# Antibody substitutions at a helical site on a glycosyl transferase family 3 protein

This site poses a problem of mixed chemistry. Its helices and connecting loops expose leucine, isoleucine and proline among acidic, basic and amide side chains, so a binder has to cover nonpolar patches without stranding the charges beside them. The target is a bacterial glycosyl transferase family 3 N-terminal domain-containing protein, possibly just one domain of it, and the binder is an antibody Fv. Every structure and binding outcome here is computed, not measured.

Target sequence: MRELTSQEITEEKQKARFNNMSKSQKESFLQSLIQKDKLSPEVAQRVYERFESGQAGTVEEALNLIHELDTPSHYSDH

Starting Fv: VH: QVQLVQSGAEVKKPGASVKVSCKAFGYANTESAIHWVRQAPGQGLEWVGWIMLVFPLQNYAQKFQGRVTMTRDTSISTAYMELSRLRSDDTAVYYCARVASEPTGLDIWGQGTMVTVSS VL: DIQMTQSPSSVSASVGDRVTIACRASESIRTDLNWYQQRPGKAPQLLIYATSNLVSGVPSRFSGSGSGTDFTLTINSLQPEDFATYYCQQGDSTYWTFGGGTKLEIK

Predicted complex (target, then binder):
């Protein structure tokens, strides 16, 4: 067992914040990813999952985690 | 193997509605949305819209707003497309399709459902 | 809606020829352009996604290029099984659109 890193603490806070949102707030967030950020439903769902896990706190962070900046068009199921 | 199987052919009169089903089989655990694409005889492909399976969200092409309704039943892994106020130029093969986990295009297609609208 | 214009609408070519099919978007779609092959009586099959990425199992004689508004599908050394209709499709907008198709006929 080790102490949590600064990033792990941030992820726990982001996870708690997202999971405290209502069902309709989460659905509105997903809808805005599709309509405002112009993401496909497939990419939007993956962004949503990164917020849900606390791994991302912004859409840009989630997209960076999903899209490997140098290798467009590949999604890995890890 | 992931497979999409659609309901059988339909013959309808103008003014009626049609509901086409699309059942997913196999490893669909990463499936986000089912897209619907139609093709009139001798014509090109036309995107109708998509419906997400996990979330209650859908998006319809502007041409079909107000006439198309997409639904799903997650317990049987099935998506539906209903088109109302049918007219003869709605005669087409209706495909369901999905994006798989790797490519970003529609790489899994159903076999198509012929809908004929005739007076 | 983003209009996708394919040219030519049909082309006749011989086995071994190099064929190029063009697709133009009415506004930038960045690189979010897919190509499909459809044989008569069959559902479409994805060939290329995101402009230039070949789907697994697609022969290397197929290639895609372009960005922004102008895209091409190239078939080097045409084979008899390439006789089909080809469609481009943009996925950049919330409303997806297909090109009108290019029918490839083998002489």
């Amino acid at each position: 067992m080790r102490e949590l890193t600064s990033q792990e603490i941030t992820e726990e806070k982001q996870k708690a914040r997202f999971n405290n949102m209502s069902k309709s707030q989460k659905e509105s967030f997903l809808q805005s990813l599709i309509q405002k950020d112009k993401l496909s439903p497939e990419v939007a769902q993956r962004v949503y999952e990164r917020f849900e896990s606390g791994q991302a706190g912004t859409v840009e962070e989630a997209l960076n985690l999903i899209h490997e900046l140098d290798t467009p068009s590949h999604y890995s199921d890890h | 193997q992931v497979q999409l199987v659609q309901s059988g052919a339909e013959v309808k009169k103008p003014g009626a509605s049609v509901k086409v089903s699309c059942k997913a089989f196999g490893y669909a655990n990463t499936e986000s949305a089912i897209h619907w694409v139609r093709q009139a005889p001798g014509q090109g492909l036309e995107w109708v819209g998509w419906i997400m399976l996990v979330f209650p969200l859908q998006n319809y092409a502007q041409k079909f707003q107000g006439r198309v309704t997409m639904t799903r039943d997650t317990s049987i892994s099935t998506a539906y497309m209903e088109l109302s106020r049918l007219r003869s130029d709605d005669t087409a093969v209706y495909y369901c399709a999905r994006v798989a986990s790797e490519p970003t295009g529609l790489d899994i297609w159903g076999q198509g459902t012929m809908v004929t609208v005739s007076s | 809606d983003i209009q996708m214009t394919q040219s030519p609408s049909s082309v006749s070519a011989s086995v071994g020829d190099r064929v190029t099919i063009a697709c133009r978007a009415s506004e930038s779609i960045r690189t979010d352009l897919n190509w499909y092959q459809q044989r008569p009586g069959k559902a479409p099959q994805l060939l290329i996604y995101a402009t230039s990425n070949l789907v697994s199992g697609v022969p290397s004689r197929f290639s895609g290029s372009g960005s922004g508004t102008d895209f091409t599908l190239t078939i080097n050394s045409l084979q008899p099984e390439d006789f089909a209709t080809y469609y481009c499709q943009q996925g950049d907008s919330t409303y997806w659109t297909f090109g009108g198709g290019t029918k490839l006929e083998i002489k």

Numbering runs sequentially along each chain and follows no antibody scheme. In the starting model, heavy-chain A33, W50 and M52 gather around target P41, heavy-chain H35 hydrogen-bonds to target E42, and heavy-chain F55 and L57 lie against target L30.

## The heavy-chain loops around target P41 and L30

The first design, with heavy-chain S32V and W50L, shows poorer predicted binding than the start. Heavy-chain S32 in CDR-H1 rests against target E42 and Q45, while W50 in CDR-H2 covers target I34 and P41. The variant cannot be placed reliably. Losing the hydroxyl or the broad indole could be responsible, but the two are not tested apart.

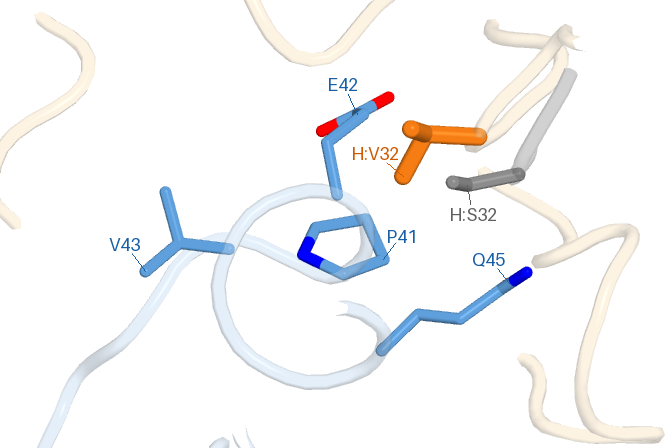
Heavy-chain S32V, overlaid on the earlier pose near target P41, E42, V43 and Q45, with the old side chain gray, the new one orange and target residues blue. Only one of the repeated predictions is pictured each time, with dashes for its possible hydrogen bonds; the text follows the consensus of the predictions, so the two can differ.

With heavy-chain A33Q and light-chain N53T and T94V, predicted affinity falls relative to the start. Heavy-chain A33 sits against target P41, whereas light-chain N53 has no stable partner and T94 only grazes target I34. No dependable pose emerges, so crowding of the proline by glutamine is just one possible cause.

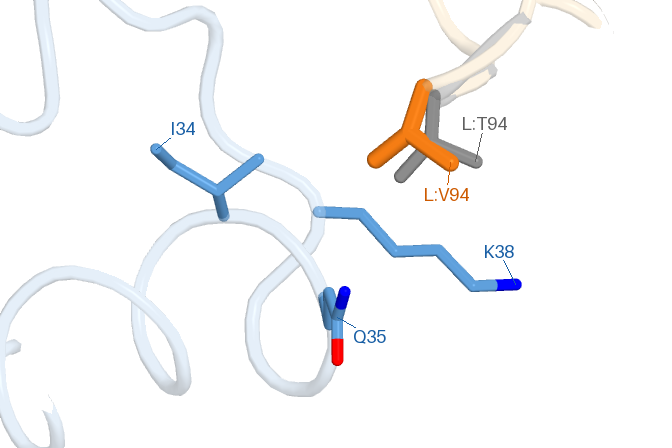
Light-chain T94V, overlaid on the earlier pose beside target I34, Q35 and K38.

The design with heavy-chain V54K and T104S is predicted to perform better than the start. In CDR-H2, lysine just reaches target Q45, where valine has no lasting contact. In CDR-H3, serine gives up threonine's contact with target S73. The pose shifts, and these small contact changes do not explain the gain. Both substitutions carry forward.

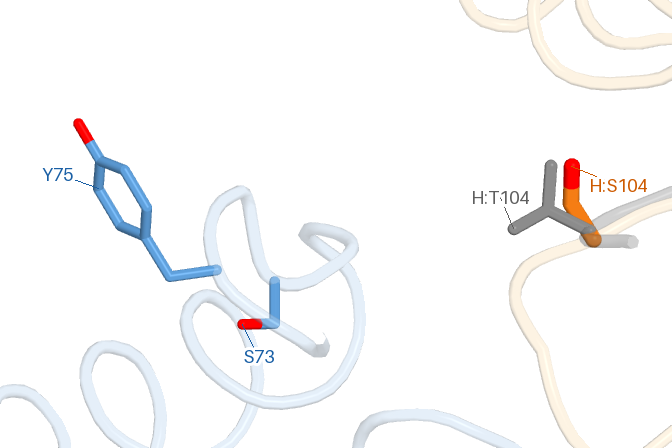
Heavy-chain T104S with target S73 and Y75.

Adding heavy-chain H35Y, P56A and L57D gives a design expected to engage the target far less strongly than the best design so far. The substitutions replace the histidine bonded to target E42, the proline against target E27, and the leucine against target L30 and Q31. Aspartate is a poor chemical match for a leucine patch, but without a trustworthy pose the blame stays shared.

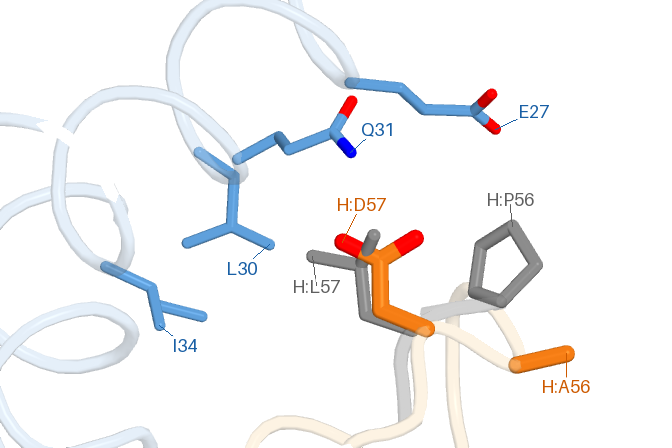
Heavy-chain L57D and P56A, overlaid on the earlier pose near target E27, L30, Q31 and I34.

Heavy-chain E31Y with P56N is flagged by the prediction as probably far looser than the best design so far. Heavy-chain E31 only brushes target Q45, P56 meets target E27, and their replacements cannot be located with confidence. Both designs that remove this proline fare badly, which may mean that it shapes CDR-H2, although neither changes it alone.

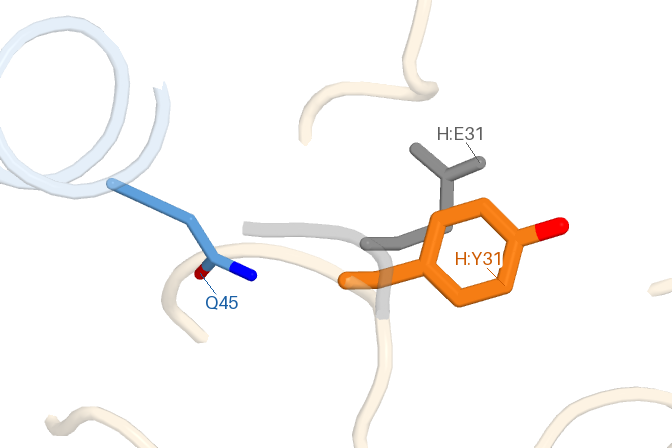
Heavy-chain E31Y with target Q45.

For heavy-chain S101R with light-chain T94H, the computed verdict on binding is unfavorable. In a shifted pose, the CDR-L3 histidine lies against target K38 and L39, where threonine only skims K38. The CDR-H3 arginine loses serine's faint contact with target R46. Repulsion between the arginines is conceivable, and the added light-chain contact does not rescue the pair.

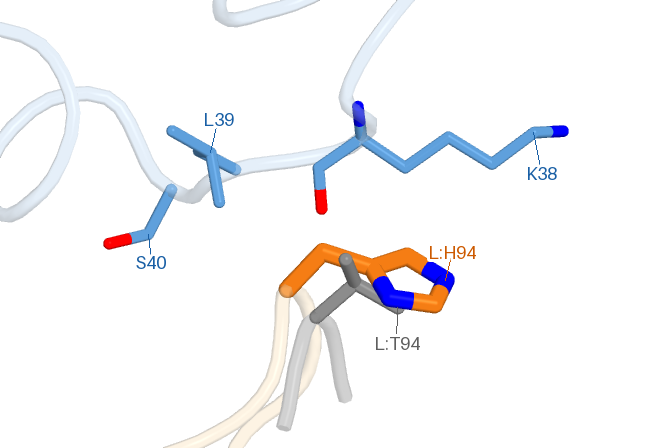
Light-chain T94H near target K38, L39 and S40, with the old binder overlaid on the new pose.

The heavy-chain E31A and A33R design shows far poorer predicted binding than the best design so far. It removes a marginal contact with target Q45 and puts a long, charged side chain where a methyl group meets target P41. No reliable pose results. Together with the A33Q design, this suggests limited room at heavy-chain position 33.

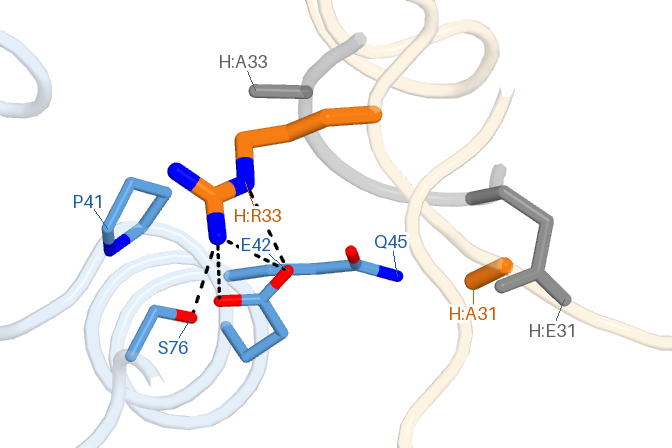
Heavy-chain A33R and E31A with target P41, E42, Q45 and S76.

## The target helix bearing Q45 and R46

With heavy-chain S32Y, M52L and E102T, modelled affinity falls steeply from the best design so far. Beforehand, the serine touches target E42, the methionine spans target L30, P41 and Q45, and the CDR-H3 glutamate forms a salt bridge with target R46 while lying near the like-charged D70. Bulk, branching and charge all change at once, and the model offers no firm placement to separate them.

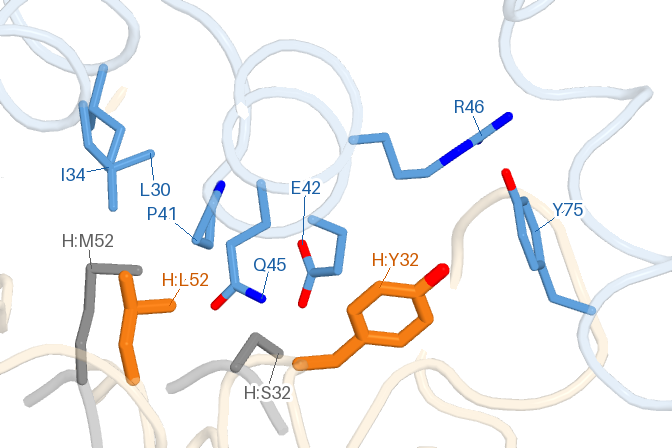
Heavy-chain M52L and S32Y with target residues including L30, P41, E42 and Q45.

The design with heavy-chain F55Y, E102D and P103V is predicted to perform on a par with the best design so far, and is not kept. As the pose shifts, tyrosine retains phenylalanine's contacts with target L30, Q45 and Y48 and adds a hydrogen bond to target E49. The shorter aspartate leaves both the attraction of target R46 and the repulsion of D70, and valine loses proline's slight touch on D70. Gains and losses may cancel.

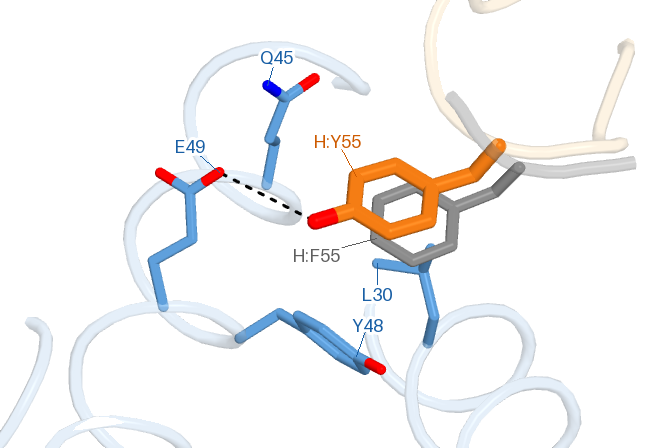
Heavy-chain F55Y with target L30, Q45, Y48 and E49.

With heavy-chain N29F, F55R and E102K, the binder is expected to engage the target far less strongly than the best design so far. The asparagine has no regular partner, but arginine replaces a ring lying on target L30, Q45 and Y48, and lysine reverses the charge facing target R46. Either change could hurt, though no credible pose is available to check.

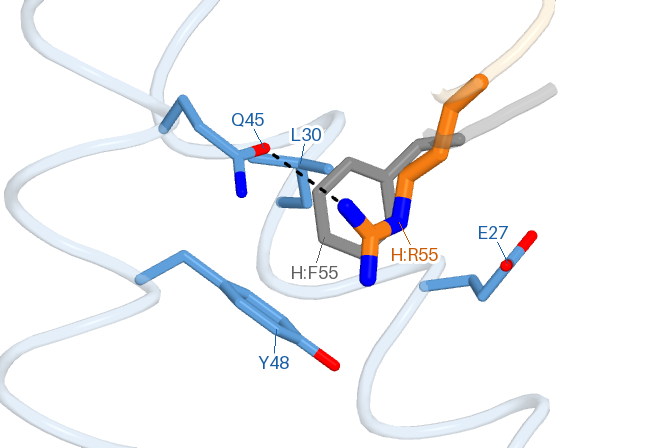
Heavy-chain F55R with target E27, L30, Q45 and Y48.

Heavy-chain F55Y and V99I with light-chain D92Y are flagged by the prediction as probably tighter than the best design so far, and all three carry forward. Light-chain D92 has no stable contact, whereas Y92 lies on target L39 and makes a backbone-to-backbone hydrogen bond with target S40. An aromatic ring plausibly suits that leucine better than a carboxylate does.

The pose also moves. Heavy-chain Y55 now covers target E27 and L30, I99 has only a slight hold on target E42, and M52 loses its contacts. Heavy-chain H35 settles against target E42, and light-chain R30 gains a salt bridge with target E60, although heavy-chain E102 approaches the like-charged target E49. No single substitution can claim the gain.

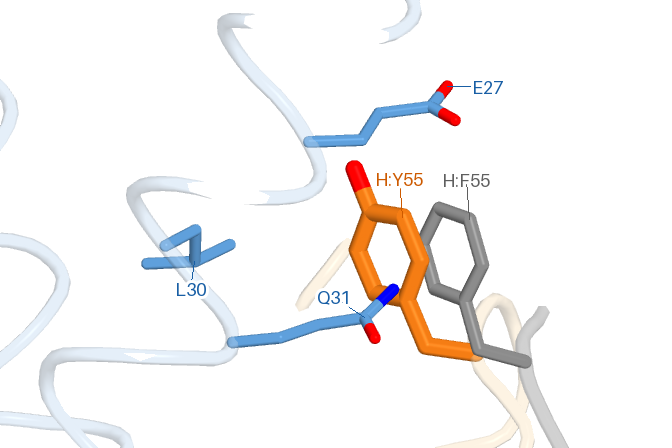
Heavy-chain F55Y near target E27, L30 and Q31, with the old binder overlaid on the new pose.

## CDR-H3 and the light-chain loops

For heavy-chain E102H with light-chain G91S and T94D, the computed effect on binding is strongly unfavorable. The binder adopts a different pose, trading the glutamate's salt bridges with target R46 and R50 for a glancing histidine contact with target Y75. Light-chain positions 91 and 94 lose their backbone hydrogen bonds to target S40 and K38, and the aspartate lies against target Q35 instead. Both loops lose their footing, so either may contribute.

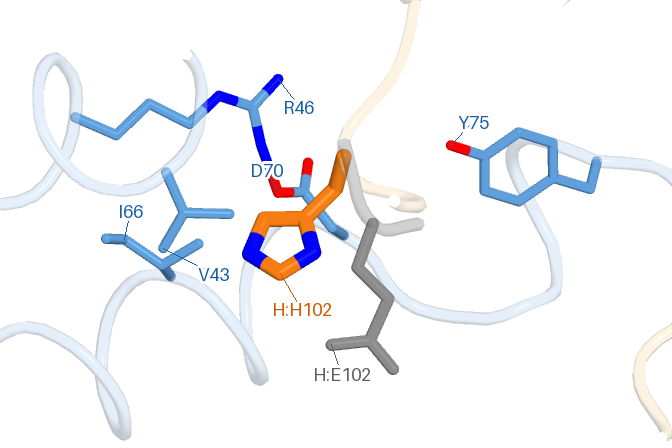
Heavy-chain E102H near target V43, R46, I66, D70 and Y75, with the old binder overlaid on the new pose.

The light-chain R30K, D32Y and N53E design shows far poorer predicted binding than the best design so far. In CDR-L1, R30 pairs with target E60, lies along L63 and hydrogen-bonds to N64, a combination that lysine may not reproduce. Light-chain D32 touches target V43 near D70, and N53E could bring a new negative charge toward that same aspartate. With no settled pose, these explanations remain guesses.

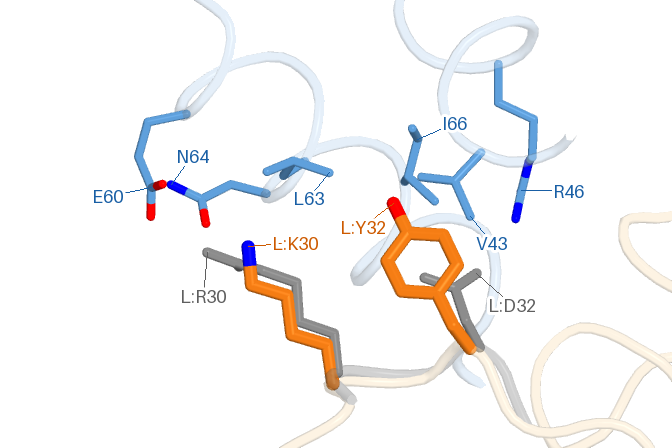
Light-chain D32Y and R30K, overlaid on the earlier pose near target V43, E60, L63 and N64.

With heavy-chain E102H and P103S, predicted affinity falls far below that of the best design so far. The acid that pairs with target R46 and R50 is removed, along with a proline that has no persistent contact but may stiffen CDR-H3. The variant has no dependable pose, and a change in loop shape could matter as much as the charge.

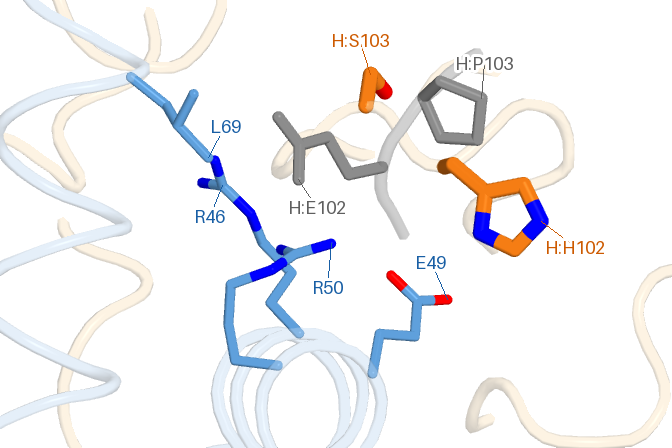
Heavy-chain E102H and P103S with target R46, E49, R50 and L69.

The design with heavy-chain S32Y and E102H is predicted to perform far worse than the best design so far. Histidine still lies against target R46 but forms neither salt bridge, and heavy-chain position 32 stays out of steady contact. Light-chain T31 loses target D70, and light-chain D32 loses target V43. Heavy-chain M52 and I99 and light-chain N53 gain contacts that apparently fail to compensate.

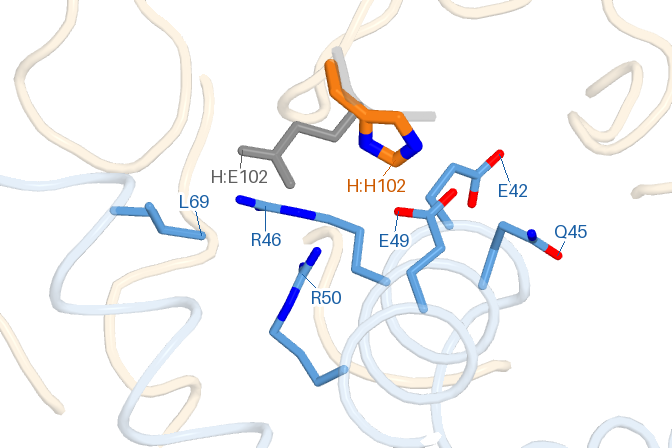
Heavy-chain E102H with target E42, Q45, R46, E49, R50 and L69.

With light-chain G91F, Y92W and T94W, the binder is expected to engage the target far less strongly than the best design so far. The original residues hold target K38, L39 and S40 through backbone hydrogen bonds and side-chain packing. Three larger aromatics may prevent such a close approach, although the model yields no reliable arrangement.

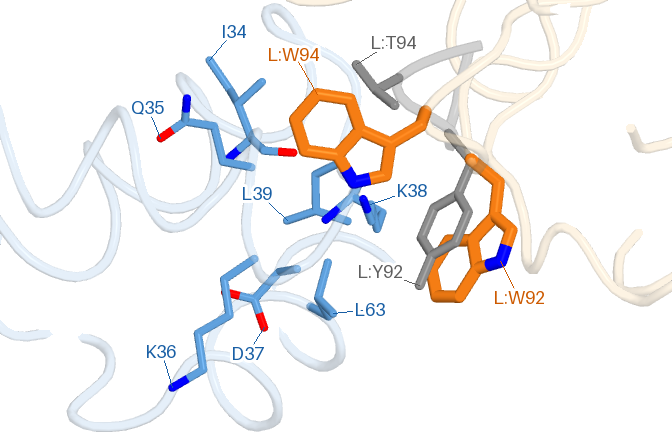
Light-chain T94W and Y92W, overlaid on the earlier pose near target I34 through L39 and L63.

Light-chain Y92I with S93P is flagged by the prediction as probably looser than the best design so far. Isoleucine keeps neither the contact with target L39 nor the backbone bond to S40, and proline loses serine's light touch on the same target loop. The pose shifts, restoring heavy-chain M52 contacts while heavy-chain Y55 leaves target E27. A branched residue followed by proline may bend CDR-L3 out of register.

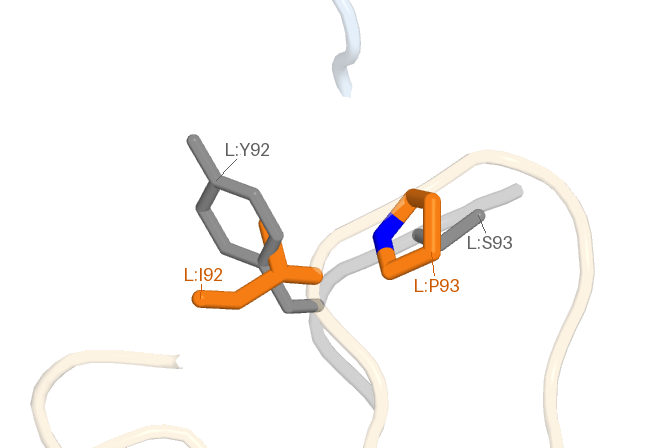
Light-chain Y92I and S93P, with the old binder overlaid on the new pose and no target residue near enough to draw.

For heavy-chain A100G, S101E and E102H, the computed effect on binding is favorable, and all three are kept. None of the new residues has a stable target contact, so serine's contact with target E42 and the salt bridges with target R46 and R50 disappear, as does the repulsion near target E49. Meanwhile, heavy-chain M52, I99 and P103 settle onto target P41, E42 and R46 respectively, and light-chain D32 leaves target V43. Glycine may let the loop reseat, and the relocated glutamate preserves its net charge, but neither idea is tested alone. The salt bridges are evidently dispensable in this setting.

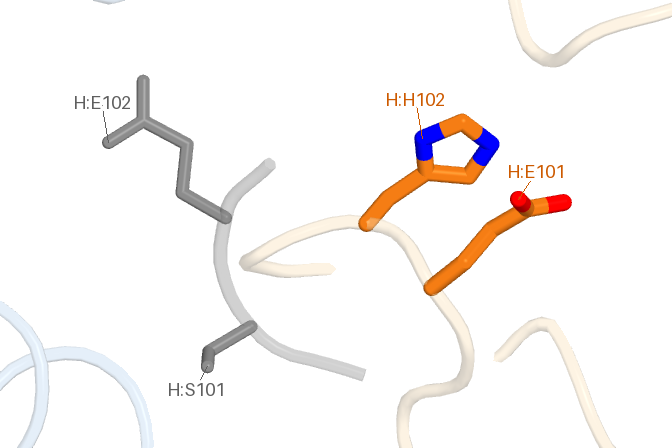
Heavy-chain E102H and S101E, with the old binder overlaid on the new pose and no target residue near enough to draw.

## The interface as a whole

This last design is the best overall, with far better predicted binding than the start and a moderately confident interface. It carries heavy-chain V54K, F55Y, V99I, A100G, S101E, E102H and T104S, plus light-chain D92Y.

Final Fv: VH: QVQLVQSGAEVKKPGASVKVSCKAFGYANTESAIHWVRQAPGQGLEWVGWIMLKYPLQNYAQKFQGRVTMTRDTSISTAYMELSRLRSDDTAVYYCARIGEHPSGLDIWGQGTMVTVSS VL: DIQMTQSPSSVSASVGDRVTIACRASESIRTDLNWYQQRPGKAPQLLIYATSNLVSGVPSRFSGSGSGTDFTLTINSLQPEDFATYYCQQGYSTYWTFGGGTKLEIK

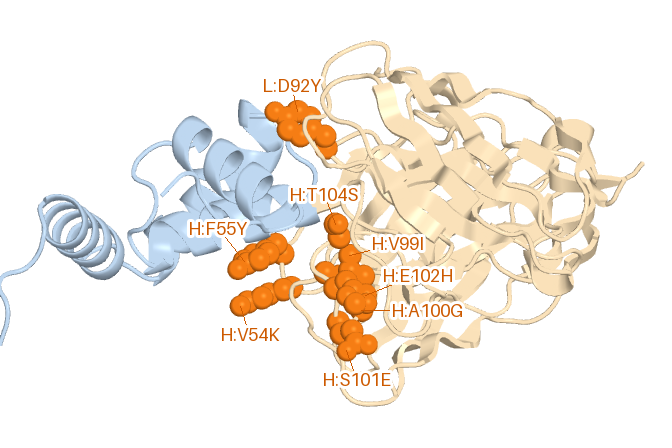
The whole final complex, with the target pale blue, the binder pale orange and side chains that differ from the start as orange spheres.

The predictions favor a nonpolar cover for target P41 and I34, built from a small heavy-chain A33, a broad W50 and a flexible M52. Beside it, heavy-chain H35 hydrogen-bonds to target E42, with an aliphatic side chain at heavy-chain position 99 alongside. An aromatic at heavy-chain position 55 and leucine at 57 meet the target helix from E27 to Q35, and heavy-chain P103 rests on target R46.

On the other side, they favor arginine at light-chain position 30 for target E60 and N64, and small hydrogen-bonding residues at light-chain positions 31 and 53 for target D70. Light-chain G91, Y92 and T94 bring their backbone against target K38 through S40, and light-chain W96 covers target S40 and E42.

The predictions argue against bulk at heavy-chain positions 32 and 33, charge at heavy-chain 55 or 57, loss of heavy-chain P56, and crowding or kinking CDR-L3. Designs that leave neither heavy-chain position 101 nor 102 acidic also fare badly. Because every design changes several residues, these preferences are inferred from combinations.